Designing a minibinder against stringent starvation protein B

A binder for this site on stringent starvation protein B, from Alphaproteobacteria, has to cover aromatic and aliphatic side chains on a set of strands while also accommodating the amides, charges and backbone groups around them. Burying a greasy surface is generally favorable, but burying a polar group without a partner has a cost.

The target sequence was: MSDDLPDSLIPYDEIVQEALRAVVGRVLDEVQQTGGLPGTHHFYITFKTQAPDVDIPKHLVERFPDEMTIVLQNKFWDLKVSDQHFEVSLTFNQVAAHLVIPFSAITAFVDPAVNFALQFQVQSDEIPEPHDEAENDGPQVTNEDGSNVVTVDFGKKK

The starting design, a helical minibinder of 94 residues, was: GKSSIKKELEKLYDKLKNGEKVSDSEIFKVAEALDEEDSDGNSYYDKFMDKLFEAVNEAQKEMKGGDKETQARAINIMQLKLIDFLMEILNNLQ

This is the structural model for those sequences.
Amino acid sequence: MSDDLPDSLIPYDEIVQEALRAVVGRVLDEVQQTGGLPGTHHFYITFKTQAPDVDIPKHLVERFPDEMTIVLQNKFWDLKVSDQHFEVSLTFNQVAAHLVIPFSAITAFVDPAVNFALQFQVQSDEIPEPHDEAENDGPQVTNEDGSNVVTVDFGKKK
Amino acid sequence: GKSSIKKELEKLYDKLKNGEKVSDSEIFKVAEALDEEDSDGNSYYDKFMDKLFEAVNEAQKEMKGGDKETQARAINIMQLKLIDFLMEILNNLQ
Repeated sequence: MSDDLPDSLIPYDEIVQEALRAVVGRVLDEVQQTGGLPGTHHFYITFKTQAPDVDIPKHLVERFPDEMTIVLQNKFWDLKVSDQHFEVSLTFNQVAAHLVIPFSAITAFVDPAVNFALQFQVQSDEIPEPHDEAENDGPQVTNEDGSNVVTVDFGKKK
Repeated sequence: GKSSIKKELEKLYDKLKNGEKVSDSEIFKVAEALDEEDSDGNSYYDKFMDKLFEAVNEAQKEMKGGDKETQARAINIMQLKLIDFLMEILNNLQ
């Protein structure tokens, strides 16, 4: 039974996810410092609404009890990036909302203008077979239009 | 003009119906070209962004746990909903 390796005592999958979540923080910090997104860039950011330290209006948690996706393009303000989270204000149905989103709560970050994507799993089961079919363990990289696209898919918790 | 916007929307719609890929940037260009106000002063672009918010969240539910084909279909459906909404906006401006 060569496919039943013991679980690692080093949490490599968690370490890789934390490093790749830092990429989101670096991108958003650049946006904060320049005051906006350049060109046609826009971000889809998906997060677990009830993850620890998420602070968003109750009506959004009621509407999206599991995950919520926000779109950052041109109508946002008060973007502040820290080591553990970012904050941003948006309007939803013309009502202002201020969001505090820890990077650990993020499940996806997508910039479709350049086909860049990161996907994370917050609650996952192990998937022991994917490394036999994939060239590399860990995050998948997909290139559709010659852009650097990284997809993180650890569909199971380790 | 609005007739060229209509032609662009019909082109994007036909692409999606034929299984061809359409970029979000192409759809956003049309939304920006329809950046006008209704008779009450409400921005059509803001209405599009609200529709986008709804459509993206629906698509994320469909893509969860799905393979690449399921994800591509969810994106296609999302983009069709956005194009249909832009057609409604265009018809309201006429």

All structures and effects described here were predicted by computer, and none was measured. Each mutant was compared with the template, meaning the best design up to that point.

The first mutant carried Y45→E and Q60→R, and computed binding went up. In helix 3 of the binder, Y45 had hydrogen-bonded to target Q73, whereas the glutamate only grazed Q73, N74 and K75. Position 60 stayed in light contact with target T46 and T69, with arginine also reaching A108, and binder M49 replaced F28 in packing against Q73. An acid near target K75 may have been favorable, but the contacts did not clearly explain the gain. This mutant became the template.

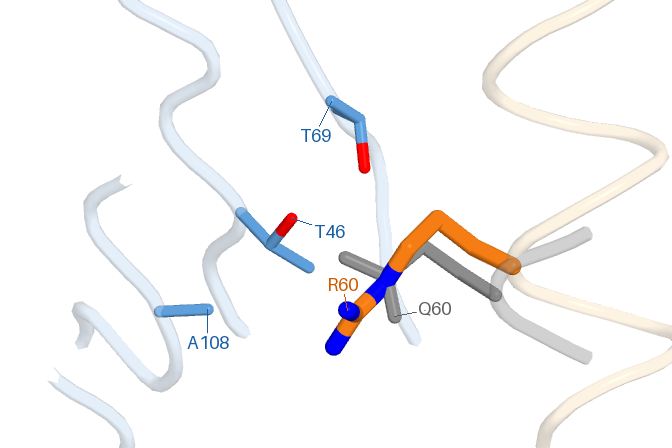
Q60→R beside target T46, T69 and A108, with the old side chain in gray, the new one in orange and target residues in blue. In every panel, a dashed line is a polar contact in that particular model; the description keeps to bonds found in a majority of the models.

With E32→Q and G66→A, computed binding stayed about level. Removing the charge at binder position 32, in helix 2, exchanged faint contacts with target Q73 and N74 for equally faint ones with G39, T40 and Q73. Loop position 66 had no lasting target contact either way. Neither substitution was kept.

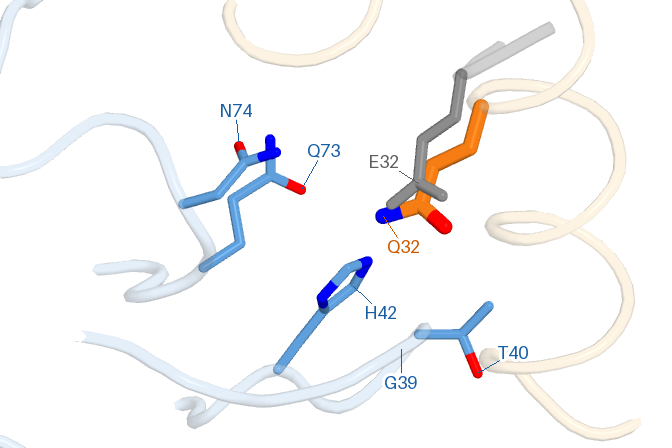
E32→Q near target G39, T40, H42, Q73 and N74.

The combination of S25→A, E32→Q and L52→A was expected to help. Binder position 25, in helix 2, lost its hydrogen bond to the backbone of target A113 but still rested against that residue. Shrinking L52 in helix 3 gave up packing on target Y44 and most of the contact with V71. The binder shifted, bringing its F28 against V71 and Q32 against Q73. Smaller side chains may have let it settle differently, although no substitution could be credited alone. All three entered the template.

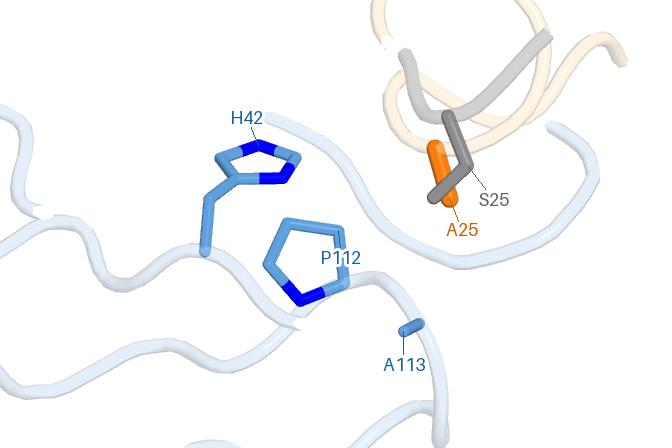
S25→A beside target H42, P112 and A113.

Next came K29→R, N42→D and E69→A, and computed binding fell sharply. Binder R29 gained packing on target T40, loop position 42 lost a faint contact with target Q94, and position 69 in helix 4 remained clear of the interface. The binder moved, and its Q32 stopped packing on target Q73. These modest changes did not fully explain the drop, and the template was retained.

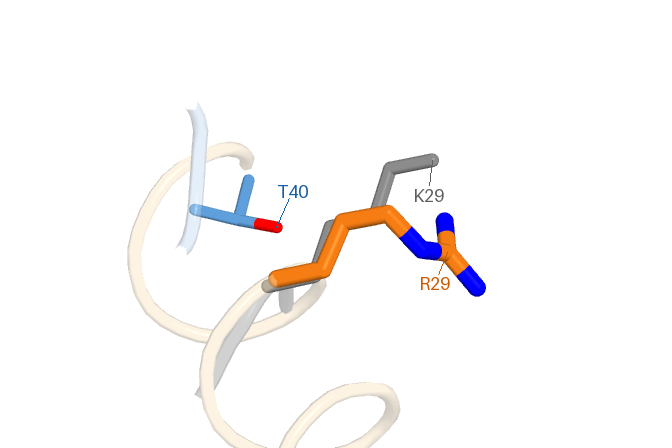
K29→R next to target T40.

Together, D24→T, D46→Q and K64→H were expected to hurt badly. No reliable binding arrangement emerged, so only the old contacts offered clues. Binder D24 had hydrogen-bonded to target Y44 and packed on Y44 and P112. Binder D46 had formed a salt bridge with target K75, and binder K64 one with target D66, despite lying near the like-charged K48. Losing these charged partners together was a plausible cause, and the mutant was discarded.

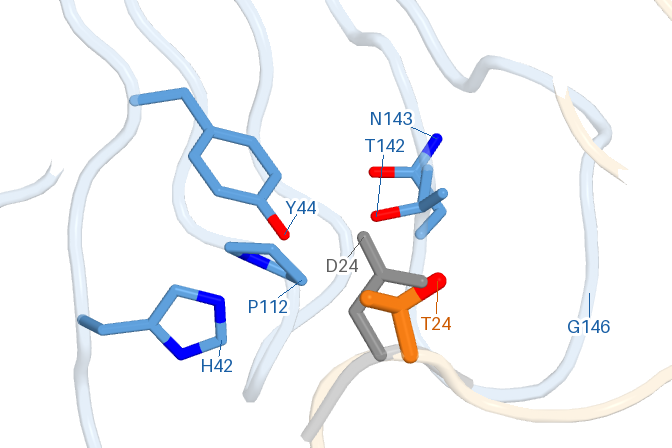
D24→T laid onto the template's pose, near target H42, Y44, P112, T142, N143 and G146.

M78→F with D84→E, both in helix 4, made little difference to computed binding. The binder shifted, and its phenylalanine packed against target Y44, which methionine had only brushed. Position 84 made no steady contact as either acid. A new aromatic contact was evidently not enough here, and the template stood.

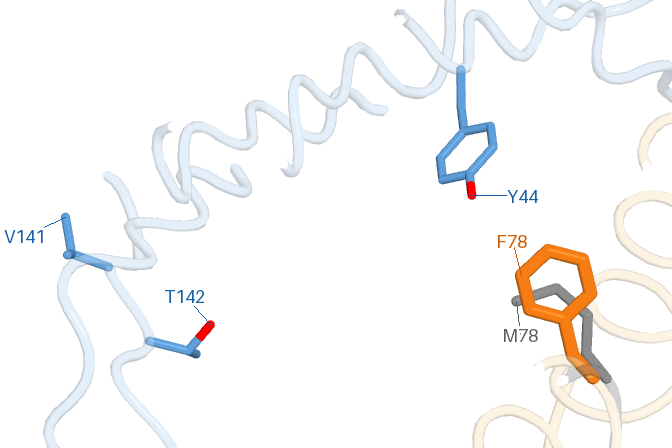
M78→F near target Y44, V141 and T142.

Computed binding rose with S23→N, A31→G, M78→F and I89→L. In a binder loop, S23 had just reached target P112, while the longer asparagine hydrogen-bonded to its backbone. Binder F78 again packed on target Y44, and positions 31 and 89 stayed out of contact. As the binder shifted, its F28 packed on target Q73, and both the F28 backbone and Q32 hydrogen-bonded to that residue. Since M78→F had brought no gain earlier, these polar contacts may have made the difference. All four substitutions were carried forward.

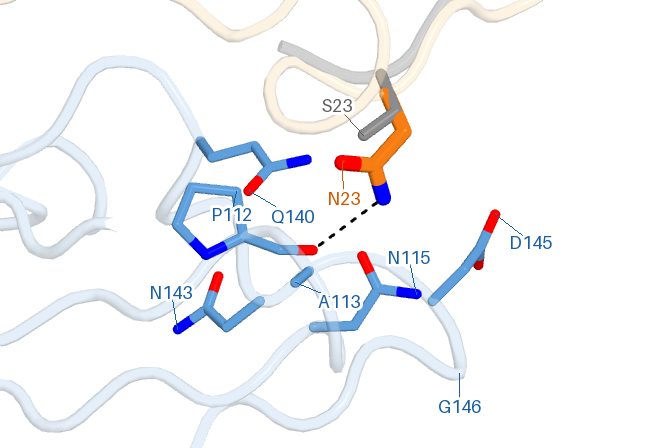
S23→N near target P112, A113, N115, Q140, N143, D145 and G146.

A mutant with K29→Q, N42→D, E54→R and I75→V suffered a large fall in computed binding. It could not be placed on the target with confidence. In the template, binder K29 had packed on target T40, N42 had hydrogen-bonded to Q94, and I75 had grazed P139 and Q140. The likeliest culprit was the charge reversal in helix 3, because binder E54 had paired with target R63, which an arginine should repel. The template was unchanged.

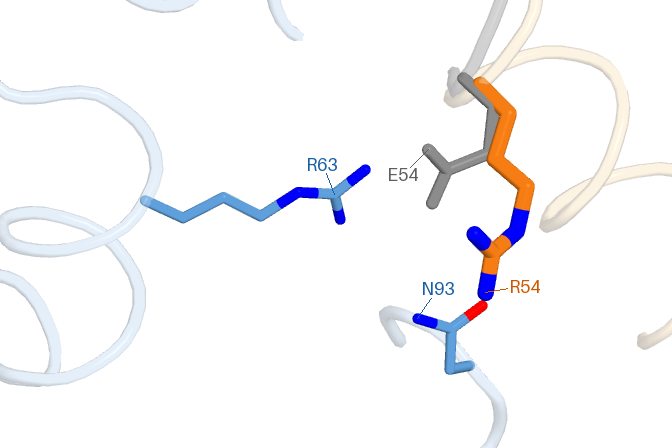
E54→R laid onto the template's pose, beside target R63 and N93.

The pair E26→D and G66→A was expected to hurt severely. The prediction found no dependable pose, although neither binder residue had held a steady target contact. G66→A had been tolerated in an earlier template, so suspicion fell on E26→D, as aspartate generally suits a helix less well than glutamate. The contacts themselves offered no explanation, and both were dropped.

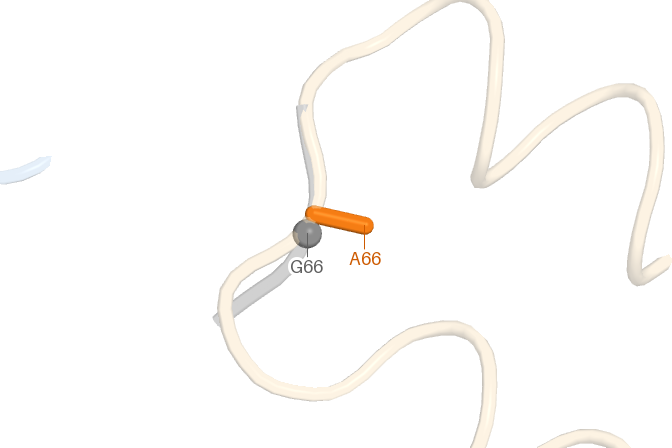
G66→A laid onto the template's pose, with no target residue close enough to draw.

K2→R and N42→D left computed binding essentially unchanged. Binder position 2, in helix 1, stayed out of contact. D42 lost the hydrogen bond to target Q94, the hydrogen bonds from binder F28 and Q32 to target Q73 disappeared, and Q32 no longer packed on target N74. These contacts therefore seemed individually less decisive than they had looked, and N42→D was unlikely to explain the earlier drops alone. The template was kept.

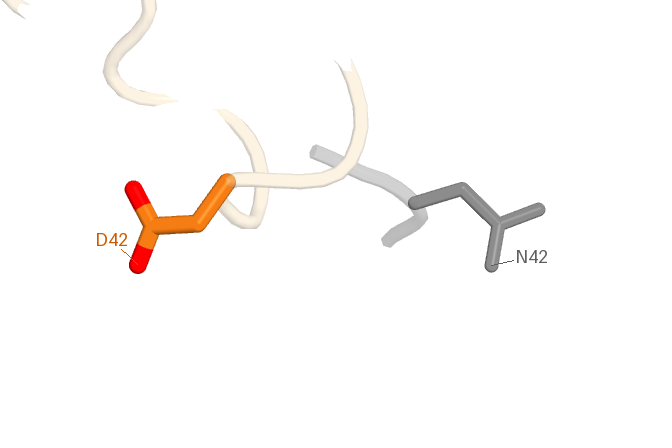
N42→D, with the old binder laid onto the new pose and no target residue close enough to draw.

Computed binding went down steeply with A25→K, S43→T, E54→R and I75→T. No trustworthy complex was predicted. Binder A25 had sat against target A113, where a long lysine might not fit, and the salt bridge partner of target R63 was again made positive. Binder S43 had only skimmed target K75, and binder I75 had been similarly peripheral. Crowding and repulsion were both plausible, and nothing was carried forward.

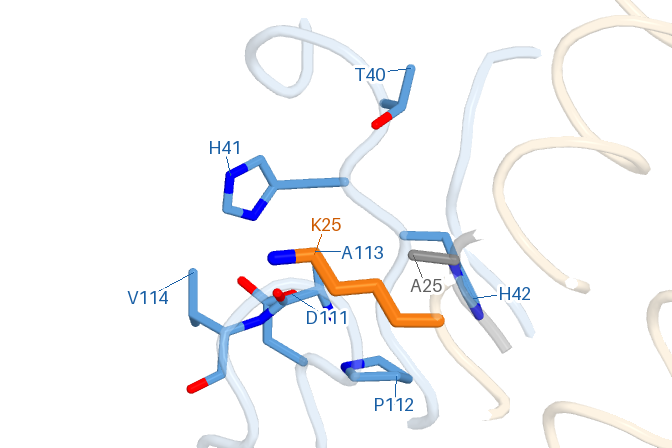
A25→K laid onto the template's pose, near target T40, H41, H42, D111, P112, A113 and V114.

D24→N, K29→R, K64→Y and G66→Q were also expected to hurt greatly. Binder N24 kept the hydrogen bond to target Y44 and the packing on P112, but neither it nor binder F78 still packed on Y44. R29 touched target T40 as lysine had, and position 66 remained free. Binder Y64 lost the salt bridge to target D66 without finding another partner. Looser packing around Y44 and the missing charge pair could each have contributed. The mutant was set aside.

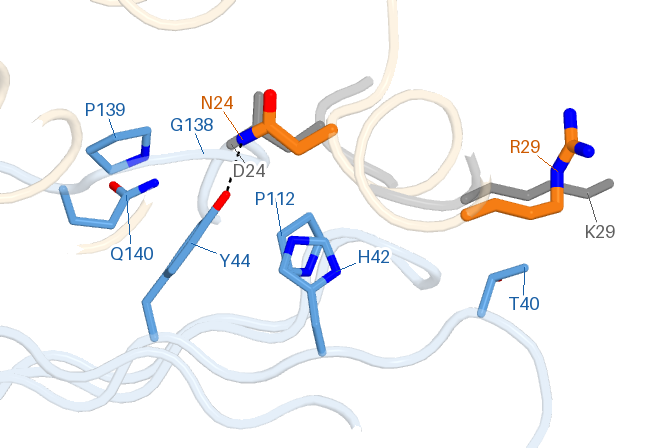
D24→N and K29→R near target T40, H42, Y44, P112, G138, P139 and Q140.

Introducing D24→M, D50→E and R60→H lowered computed binding substantially. The binder's position became uncertain. Methionine could not reproduce the hydrogen bond from binder D24 to target Y44. A longer acid at position 50 may have been misaligned with the backbone of target N93, to which D50 had bonded, and histidine lacked the reach of R60, which by now lay across target T46, G138 and P139. The effects could not be separated, and the template remained.

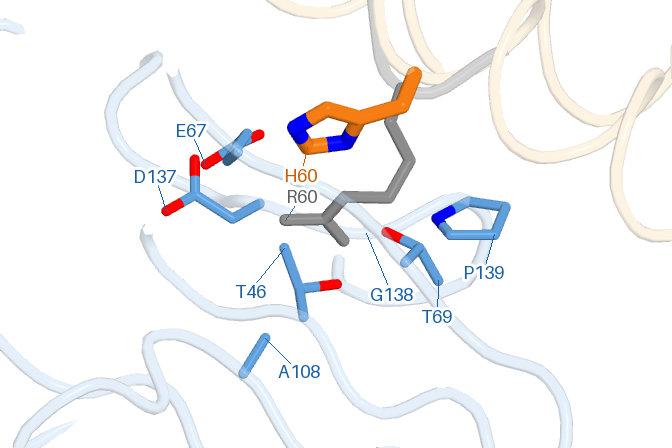
R60→H laid onto the template's pose, near target T46, E67, T69, A108, D137, G138 and P139.

For N42→S, E54→D, I75→V and F78→Y, computed binding held roughly steady. Binder D54 preserved the salt bridge to target R63, suggesting that charge mattered more than length there. Binder Y78 kept its packing on target Y44 and added a hydrogen bond, while N23 gained packing on target P112. In exchange, S42 only brushed target Q94, and V75 lost touch with target P139 and Q140. Gains and losses may have cancelled, and the template was not replaced.

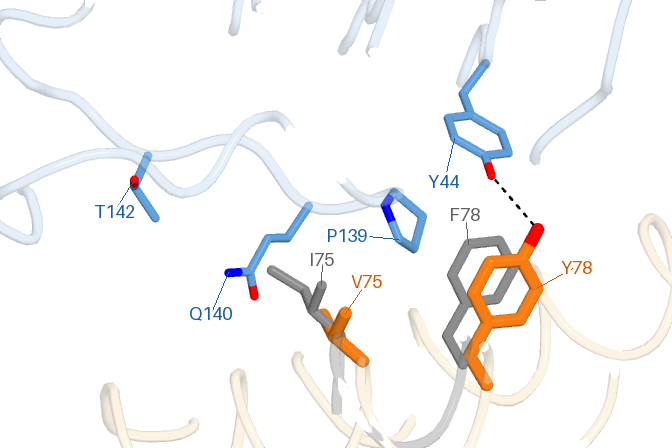
F78→Y and I75→V near target Y44, P139, Q140 and T142.

K68→P and N91→K had no appreciable effect on computed binding. Both sat in binder helix 4 and lacked steady target contacts before and after, which probably explained the tolerance even though the pose shifted. Neither was adopted.

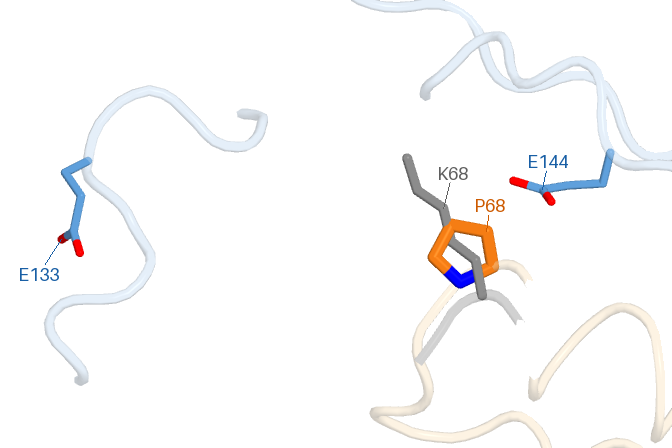
K68→P with target E133 and E144.

The best design overall was the seventh mutant, which had accumulated S23→N, S25→A, A31→G, E32→Q, Y45→E, L52→A, Q60→R, M78→F and I89→L. Its interface was confidently modelled, and its predicted binding was far better than that of the starting design.

Its sequence was: GKSSIKKELEKLYDKLKNGEKVNDAEIFKVGQALDEEDSDGNSYEDKFMDKAFEAVNEARKEMKGGDKETQARAINIFQLKLIDFLMELLNNLQ

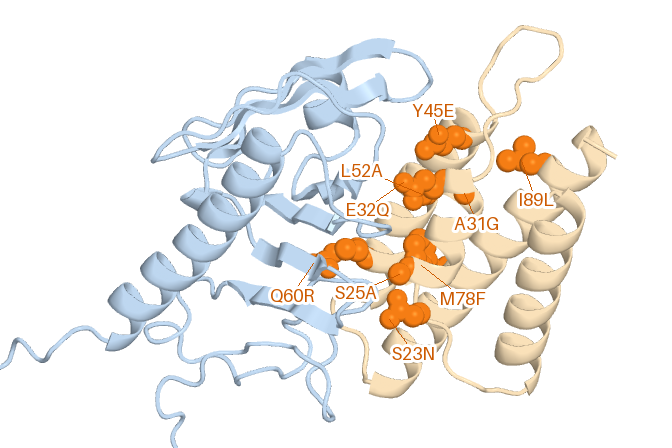
The final complex, with the target in pale blue, the binder in pale orange and side chains that differ from the start as orange spheres.

The predictions favored a hydrophobic center, with binder F28, M49, V56 and F78 covering the region around target Y44 and V71, and binder F53 against target F64, M68 and F92. Small residues at binder positions 25 and 52 accompanied a gain. Around this center, the best design placed binder N23, D50 and N57 on target backbone groups, D24 on target Y44, Q32 on target Q73 and N74, and a long arginine at 60 across target T46, G138 and P139. It also matched charges, with binder acids at 45 and 46 near target K75, an acid of either length at 54 for target R63, and lysine at 64 for target D66.

The predictions disfavored mutants that replaced binder D24, K29 or K64, reversed the charge at 54, put lysine at 25 or shortened E26. Each of these changes came with other substitutions, so they were grounds for caution rather than proven causes.